Nanobody design against a putative bacterial pterin-4-alpha-carbinolamine dehydratase

The target is a putative pterin-4-alpha-carbinolamine dehydratase from bacteria: MQKPNILTEEEILEKLGELDGWSYKDNKISKQFQFSDFMDSLDFINKLAPYCESIDHHPDAHIFYNKVLFELQRFDVGGKVTDKDFMVAHEIEKLYAER

The starting nanobody, numbered sequentially along its chain, is: QVQLVESGGGLVQAGGSLRLSCAASGRTVSDLRMGWYRQAPGKQRELVAAIGRSGSISYGDFVKGRFTISRGNAKNTVYLQMNSLSVEDTAVYYCAAIDYYVDDDDGSIKVKKKYWGQGTQVTVSS

The two are predicted to dock like this:
């Protein structure tokens, strides 16, 4: 597996500009997504899971019934934002748009 | 509204130099994160260099000290000095600006808007 590249704040801001509605704070990027109900939220996370497994990079998912807050950082590099965090963010957006 | 106009591209022999200019209007370049990006045929667009509002600078890994980004606030222009050019540097070079803000409610950084120029062609002959 390829090691993640730790991003500088300038690189984070550049990549954040390629996404819609994501924010950066406390060495994390995050966005909350809305779903129709609790099962829709869980189904989405299950749909995302194979991708995260394939690149060995997983989000923190905070489930609030029909909303999921995704927070992304790489724990094993000291809780920093990496290129893989943005890879997952883009996959979340792709899968959400395909619904 | 921010408009970005690139100039200074062209044909140059390997080992040569070019200086790109990005003239901005609508906003002051020191109020934005300014950057240069490039895209070669069949490849994804990649960061070349960026200069943040505070003046902090970052470069793409492939630059390896050959390029220098700078900001001329009096002319509201951002420059890219490109030295020791090789064929692999052949691409369309784009100027970009990111307008971001800190959300007062939670302290997070969010992007307000991103602006792109039309691009300028750089062709390096062997």
């Amino acid at each position: 597996m390829q090691k993640p590249n730790i991003l500088t704040e300038e690189e984070i801001l550049e990549k954040l500009g390629e996404l819609d509605g994501w924010s950066y704070k406390d060495n994390k990027i995050s966005k909350q997504f809305q779903f129709s109900d609790f099962m829709d939220s869980l189904d989405f996370i299950n749909k995302l899971a194979p991708y995260c497994e394939s690149i060995d990079h997983h989000p923190d998912a905070h489930i609030f019934y029909n909303k999921v807050l995704f927070e992304l950082q790489r724990f094993d590099v000291g809780g920093k934002v990496t290129d893989k965090d943005f890879m997952v963010a883009h996959e979340i957006e792709k899968l959400y748009a395909e619904r | 509204q921010v408009q970005l106009v690139e100039s200074g591209g062209g044909l140059v022999q390997a080992g040569g130099s070019l200086r790109l200019s990005c003239a901005a209007s609508g906003r002051t370049v020191s109020d934005l994160r300014m950057g240069w990006y490039r895209q070669a045929p069949g490849k994804q667009r990649e960061l070349v260099a960026a200069i943040g509002r505070s003046g902090s600078i970052s470069y793409g890994d492939f630059v390896k000290g050959r390029f220098t980004i700078s900001r001329g606030n009096a002319k509201n222009t951002v420059y890219l000095q490109m030295n020791s050019l090789s064929v692999e540097d052949t691409a369309v070079y784009y100027c970009a600006a990111i307008d971001y803000y800190v959300d007062d409610d939670d302290g997070s950084i969010k992007v307000k808007k991103k602006y792109w120029g039309q691009g300028t062609q750089v062709t390096v002959s062997s």

Nothing here is measured; all structures and outcomes are computed predictions.

The first trial makes R33I in CDR1 and G52S in CDR2. Binder R33 lies against target helix residues E10, L13 and E14, forming a salt bridge with E10 and a hydrogen bond to its backbone, while G52 grazes E10. Once the pair is introduced, the predicted interaction weakens, and the starting design remains the baseline. No reliable pose emerges, plausibly because nothing in this variant replaces the arginine's charge pairing.

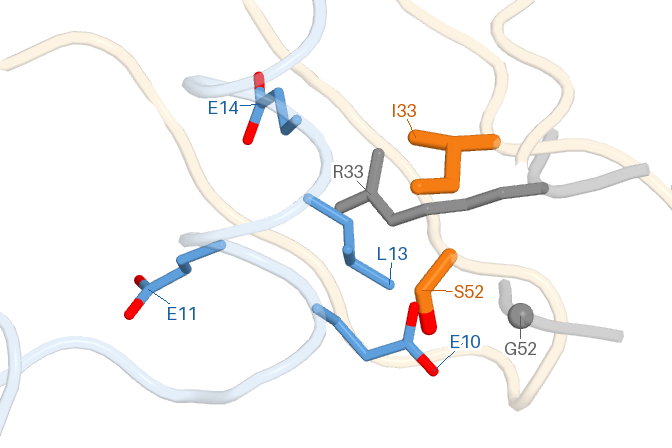
R33I and G52S near target E10, E11, L13 and E14, with old side chains gray, new ones orange and target residues blue. In every panel, a dashed line is a polar contact in that particular model; the text goes by what most predictions agree on, which may be fewer bonds.

Trial 2 combines G52S with K114M in CDR3, where the lysine rests on target G17. Checked in silico, the pair looks like a wash and is not kept. Binder M114 still meets G17 and I98 gains contact with target L13, while R33 loses some of its hold on the helix. The charge at 114 appears dispensable, and the tolerance of S52 points to R33I as the problem in trial 1.

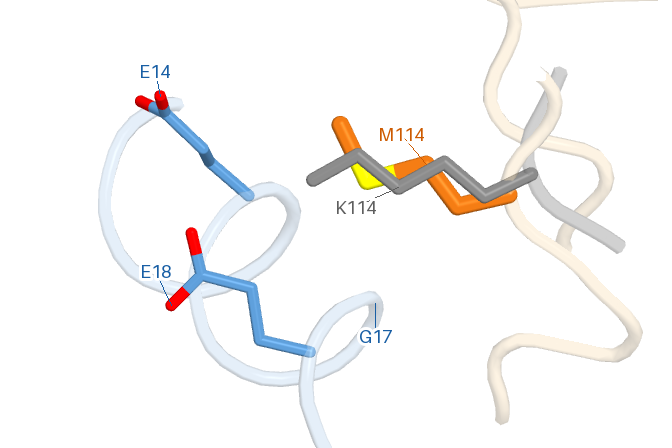
K114M beside target E14, G17 and E18.

Trial 3 makes I98V, K110Y and K114P in CDR3. Binder I98 brushes target L13 and E14, and the two lysines contact target S23 and G17, respectively. Compared with the baseline, the set is predicted to reduce affinity. The binder cannot be placed with confidence. Proline may distort the loop by restricting its backbone, though its effect is not isolated.

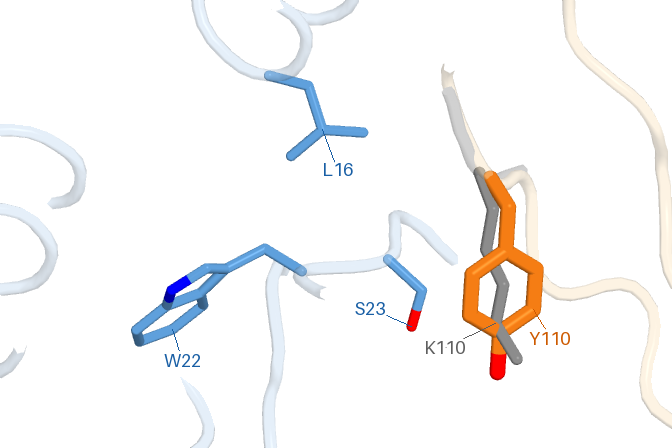
K110Y beside target L16, W22 and S23.

Trial 4 makes G107W and S108E in CDR3, where the glycine skims target K25 and the serine sits against it. The pair is modelled as unfavorable for binding. Although glutamate could in principle pair with K25, there is no dependable pose to show this or to explain the loss.

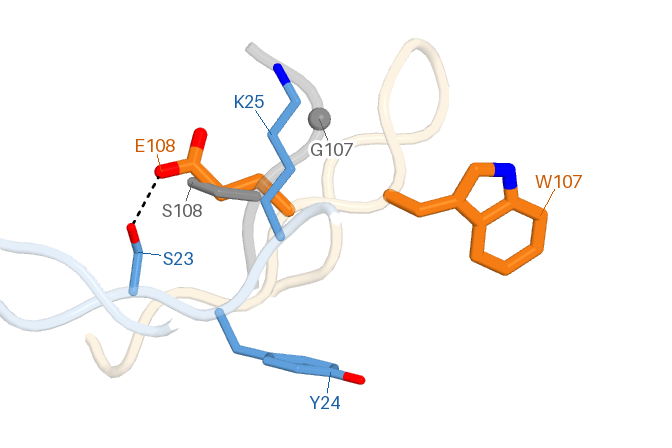
S108E and G107W near target S23, Y24 and K25.

Trial 5 joins G107W and K110Y with S56K in CDR2, where the serine hydrogen bonds to target E10. Swapped into the baseline, the set leaves predicted binding about the same and is not kept. Binder K56 touches E10, Y110 lies against target W22 and S23, and S108 leaves target K25. Both aromatics are tolerated here, which shifts suspicion toward their companions in trials 3 and 4.

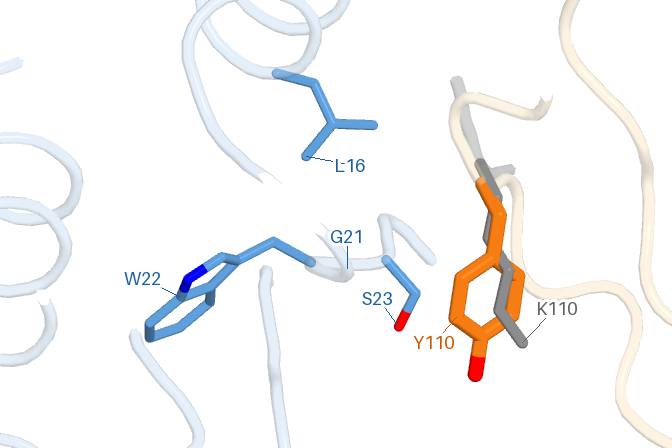
K110Y with target L16, G21, W22 and S23.

Trial 6 makes G107D, near target K25, and V111E, at a CDR3 valine that contacts target L16. It seems from the prediction that the pair, placed in the baseline, is unfavorable to binding. No clear pose results. A likely cost is putting a carboxylate against a leucine, on a target surface already rich in acids.

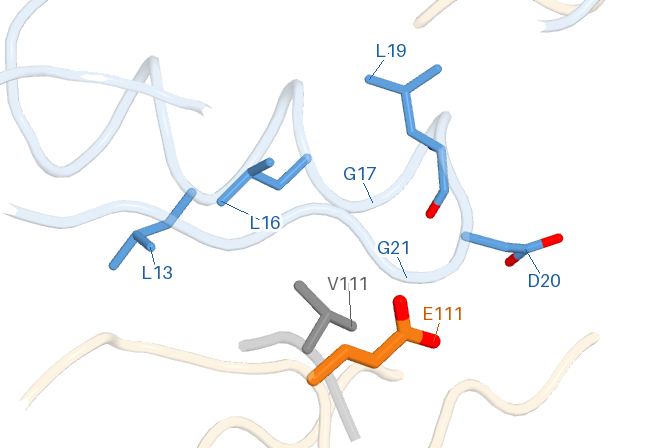
V111E near target L13, L16, G17, L19, D20 and G21.

Trial 7 makes R33L, D106F and I109L. Binder R33 pairs with target E10, and in CDR3 the D106 backbone hydrogen bonds to target K25. Binder I109 nestles against target L13 and strand residue Y24, sharing a backbone hydrogen bond with the latter. Once all three are introduced, the computed interaction weakens. The pose is uncertain, and the missing salt bridge is again a plausible cause.

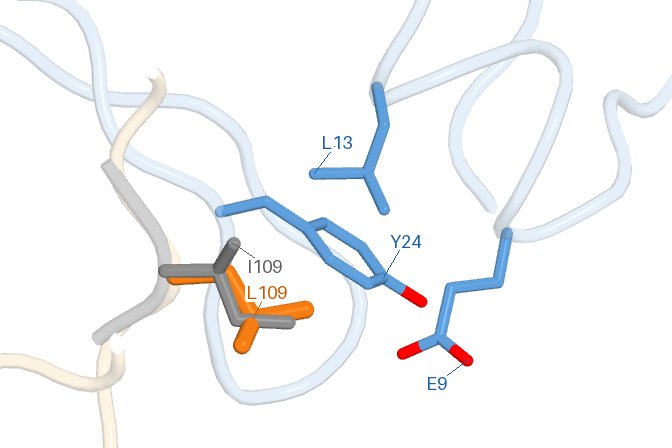
I109L beside target E9, L13 and Y24.

Trial 8 makes R33Y and G52Y, both facing target E10, along with K114S at the contact with target G17. Checked in silico, this looks like a downgrade. No convincing complex forms. The variant gives up two positive charges near an acidic helix and adds two bulky rings, and either change could contribute.

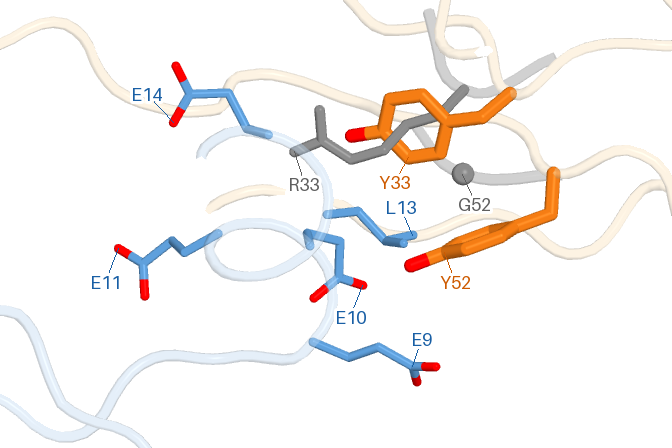
R33Y and G52Y near target E9, E10, E11, L13 and E14.

Trial 9 makes I109L, V111L and K114S, altering the CDR3 residues that cover target L13, Y24, L16 and G17. Relative to the baseline, the set is expected to lower affinity. With no trustworthy pose, the cause is unresolved, though the leucines show no sign of sharing a fit that can survive all three changes.

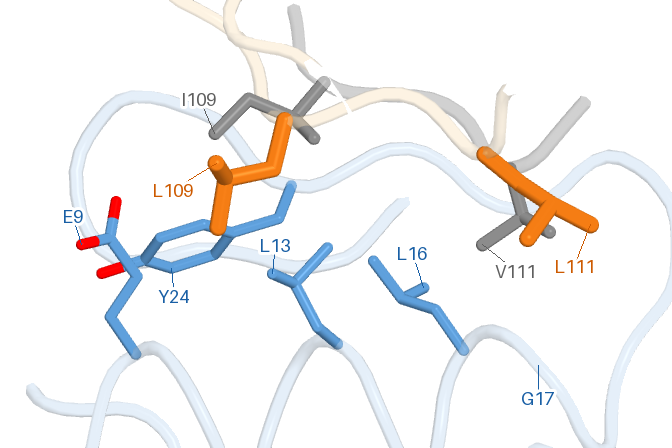
I109L and V111L with target E9, L13, L16, G17 and Y24.

Trial 10 pairs S56R, at the serine bonded to target E10, with I109L, at the contact with target L13 and Y24. The pair is predicted to be favorable for binding and becomes the baseline. Binder L109 keeps the isoleucine's contacts, and R56 lies against E10. Binder R33 loses its bond to the E10 backbone and its packing against target E14, but forms salt bridges with both glutamates. A second arginine near these acids may help, although neither substitution is tested alone.

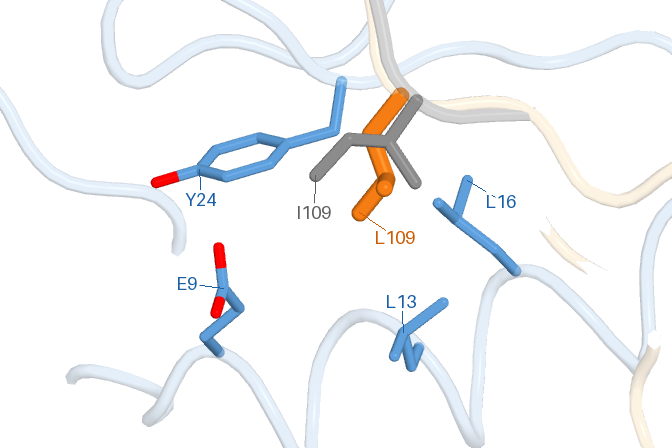
I109L among target E9, L13, L16 and Y24.

Trial 11 makes R33W, Y100A and L109I. All three old residues, including Y100 in CDR3, touch target L13, and R33 also carries the salt bridges. Swapped into the new baseline, the set impairs modelled binding. Binder W33 meets target E10 and E14 without charge pairing, A100 hardly reaches L13, and I109 retains only target Y24. Uncovering L13 and losing the salt bridges probably both matter.

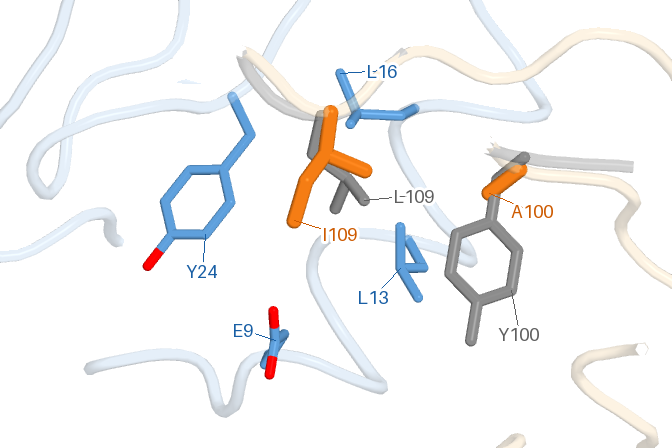
L109I and Y100A near target E9, L13, L16 and Y24.

Trial 12 makes R33Y at the target glutamates, G107R near target K25, and L109R at target L13 and Y24. In the baseline, this set seems strongly unfavorable to predicted binding. The binder finds no settled position. Besides the loss of R33, a charge at the hydrophobic contact of position 109 is a likely liability.

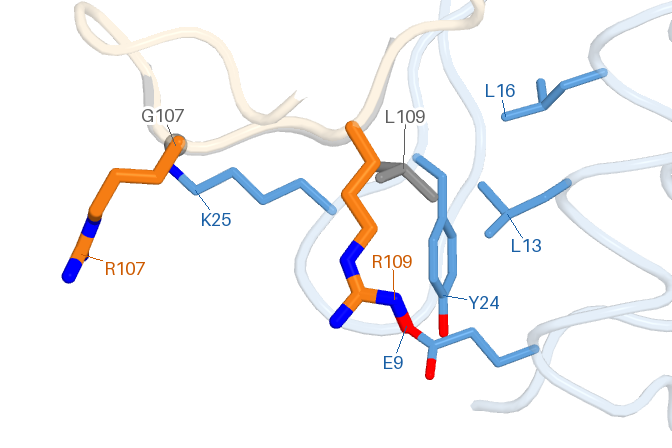
L109R and G107R near target E9, L13, L16, Y24 and K25.

Trial 13 makes G52W, L109I and V111T. Binder G52 has no consistent contact, L109 meets target L13 and Y24, and V111 covers target L16 and G17. Once these are introduced, the modelled interaction weakens. Binder W52 spreads over target E10, L13 and E14, and the E10 salt bridge passes from R33 to R56. I109 keeps the leucine's contacts, but T111 only skims its partners. The tryptophan may crowd R33, while polar threonine may suit L16 poorly.

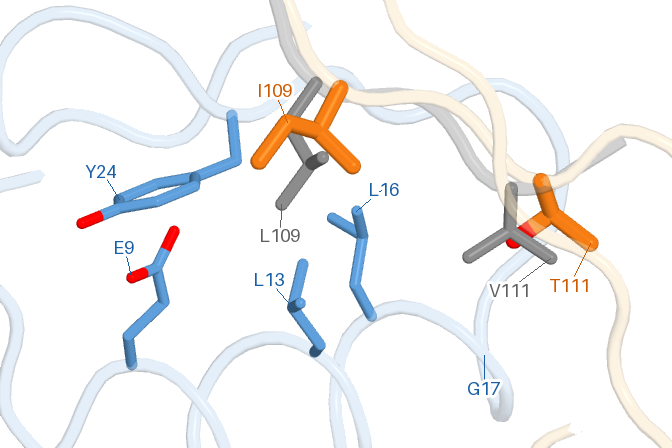
L109I and V111T with target E9, L13, L16, G17 and Y24.

Trial 14 makes K112T and K113Q, at CDR3 lysines with no lasting target contact. Checked in silico, the pair looks like a step down. The new residues make no steady contact either, so contacts do not explain the result. Weaker long-range attraction to the acidic site is one possibility.

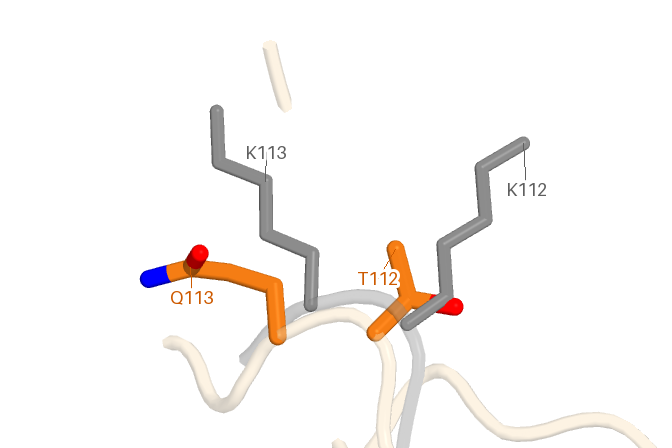
K112T and K113Q, with no target residue close enough to draw.

Trial 15 makes R33I, G52S and K113Q. Of the old residues, only R33 engages the target, pairing with E10 and E14 and touching L13. Compared with the baseline, the set is predicted to enhance affinity greatly, and all three substitutions are carried forward.

The pose shifts. Binder I33 rests on target E10 and E14, R56 forms salt bridges with both, S52 grazes E10, and Q113 stays clear. In the framework, Y37 now bonds to the backbone of target E14 and Q44 to that of target H90. In CDR3, D106 releases target K25, and L109 moves to target E9, E10 and L13. R33I and G52S hurt in trial 1, so their effect depends on context. Probably R56 now supplies the charge pairing and frees position 33 for packing, though L109 and Q113 also differ from that variant.

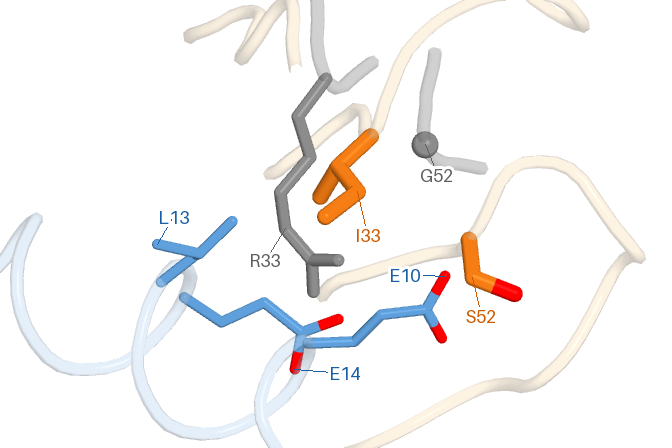
R33I and G52S beside target E10, L13 and E14.

Trial 16 makes I33R and L109W. Binder I33 lies on target E10 and E14, while L109 covers target E9, E10 and L13 and bonds to E9 through its own backbone. The pair is computed to be highly unfavorable for binding. The pose moves again, with R33 bridging to target E14 and E18, W109 bonding to target Y24, and Q44 losing its bond to the target H90 backbone. The larger side chains apparently pull the binder out of a better arrangement, despite the new salt bridges.

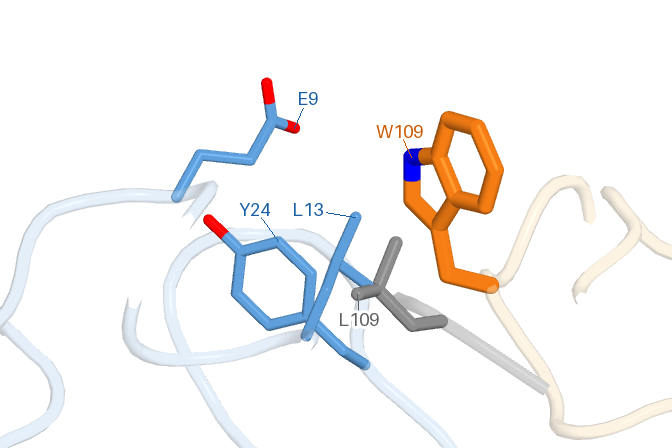
L109W near target E9, L13 and Y24, with the old binder laid onto the new pose.

Trial 17 makes R56S, at the arginine paired with target E10 and E14, and L109D, at the leucine on target E9, E10 and L13. Swapped into the baseline, the pair severely impairs predicted binding. No reliable pose remains. Removing the salt bridges and setting an acid beside two glutamates could each be costly.

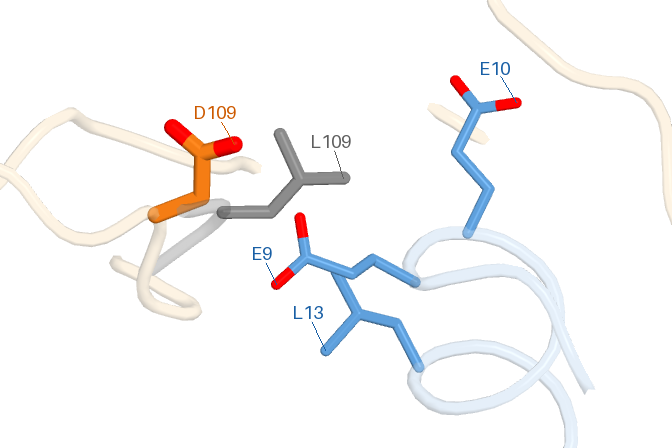
L109D near target E9, E10 and L13, with the variant laid onto the earlier design's pose.

Trial 18 makes I33Y, Y100S and K114M. Binder I33 contacts target E10 and E14, Y100 hydrogen bonds to E10 and leans on target L13, and K114 brushes target L16. It seems that this set, placed in the baseline, is very unfavorable to modelled binding. Binder Y33 sits on L13 and E14, S100 loses the hydrogen bond and scarcely reaches L13, and L109 slips off E10. Since M114 makes little contact and is tolerated in trial 2, the other two substitutions are likelier causes.

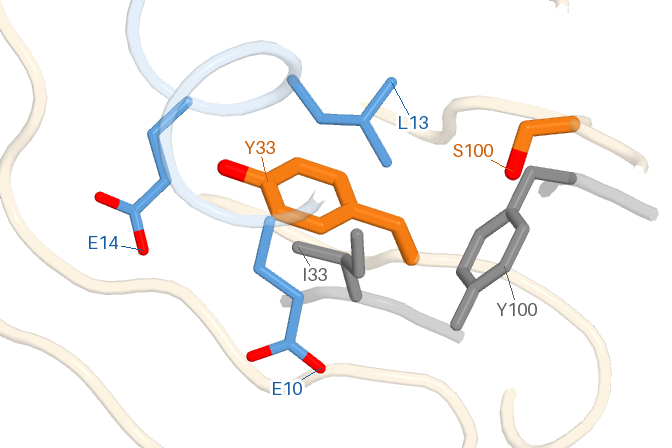
I33Y and Y100S beside target E10, L13 and E14.

Trial 19 makes Y100V, G107D and L109V. Binder Y100 and L109 together cover target E9, E10 and L13, and G107 just reaches E9. Once these are introduced, the predicted interaction weakens sharply. There is no credible pose to inspect, but the valines may be too short to keep the contacts, and the aspartate may repel E9.

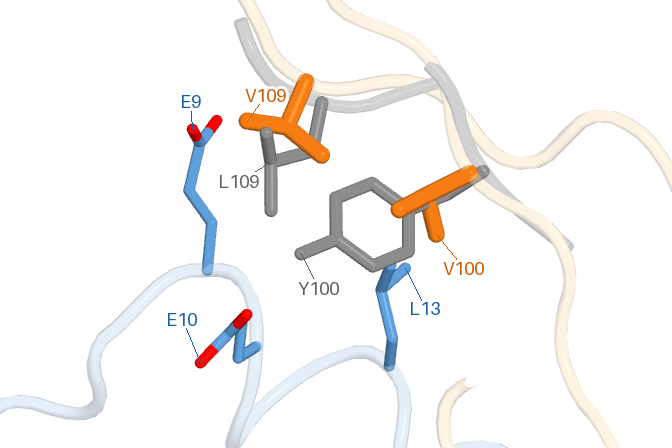
L109V and Y100V near target E9, E10 and L13, with the variant laid onto the earlier design's pose.

The best design comes from trial 15 and carries R33I, G52S, S56R, I109L and K113Q. It has a confidently modelled interface and is predicted to bind far better than the start: QVQLVESGGGLVQAGGSLRLSCAASGRTVSDLIMGWYRQAPGKQRELVAAISRSGRISYGDFVKGRFTISRGNAKNTVYLQMNSLSVEDTAVYYCAAIDYYVDDDDGSLKVKQKYWGQGTQVTVSS

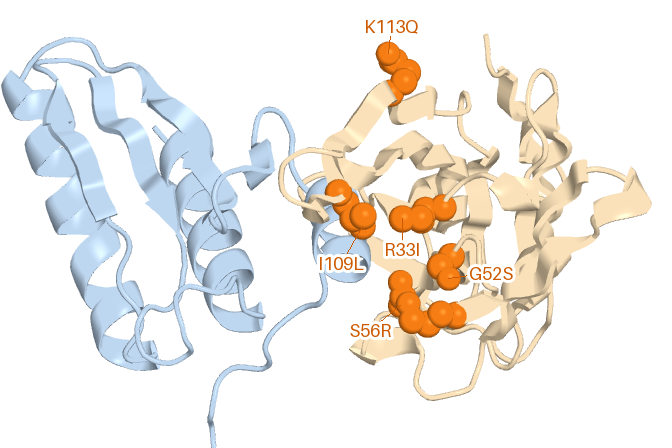
The whole final complex, with the target pale blue, the binder pale orange and side chains that differ from the start as orange spheres.

The predictions favor a binder that pairs with the acids of the target helix while covering its L13. Arginine at binder position 56 serves target E10 and E14, supported by hydrogen bonds from Y100 and S58. Isoleucine at 33 is favored only in the combination that includes R56; without R56, every variant lacking R33 fares worse. Target L13 is best covered by tyrosine at 100, leucine at 109 and valine at 111, although these preferences rest on grouped substitutions.

The framework also carries much of the modelled interface, and none of it is varied. Binder Y37 bonds to target E14, Q44 to target H90 and the L47 backbone to target E18, while R45 pairs with target D20 and W116 rests on target G17.

The predictions argue against acids at binder positions 107 to 109 and 111, arginine or tryptophan at 109, aromatics at 33 or 52, small residues at 100, and removing both K112 and K113. They also favor retrying a rejected substitution once its neighbors have changed.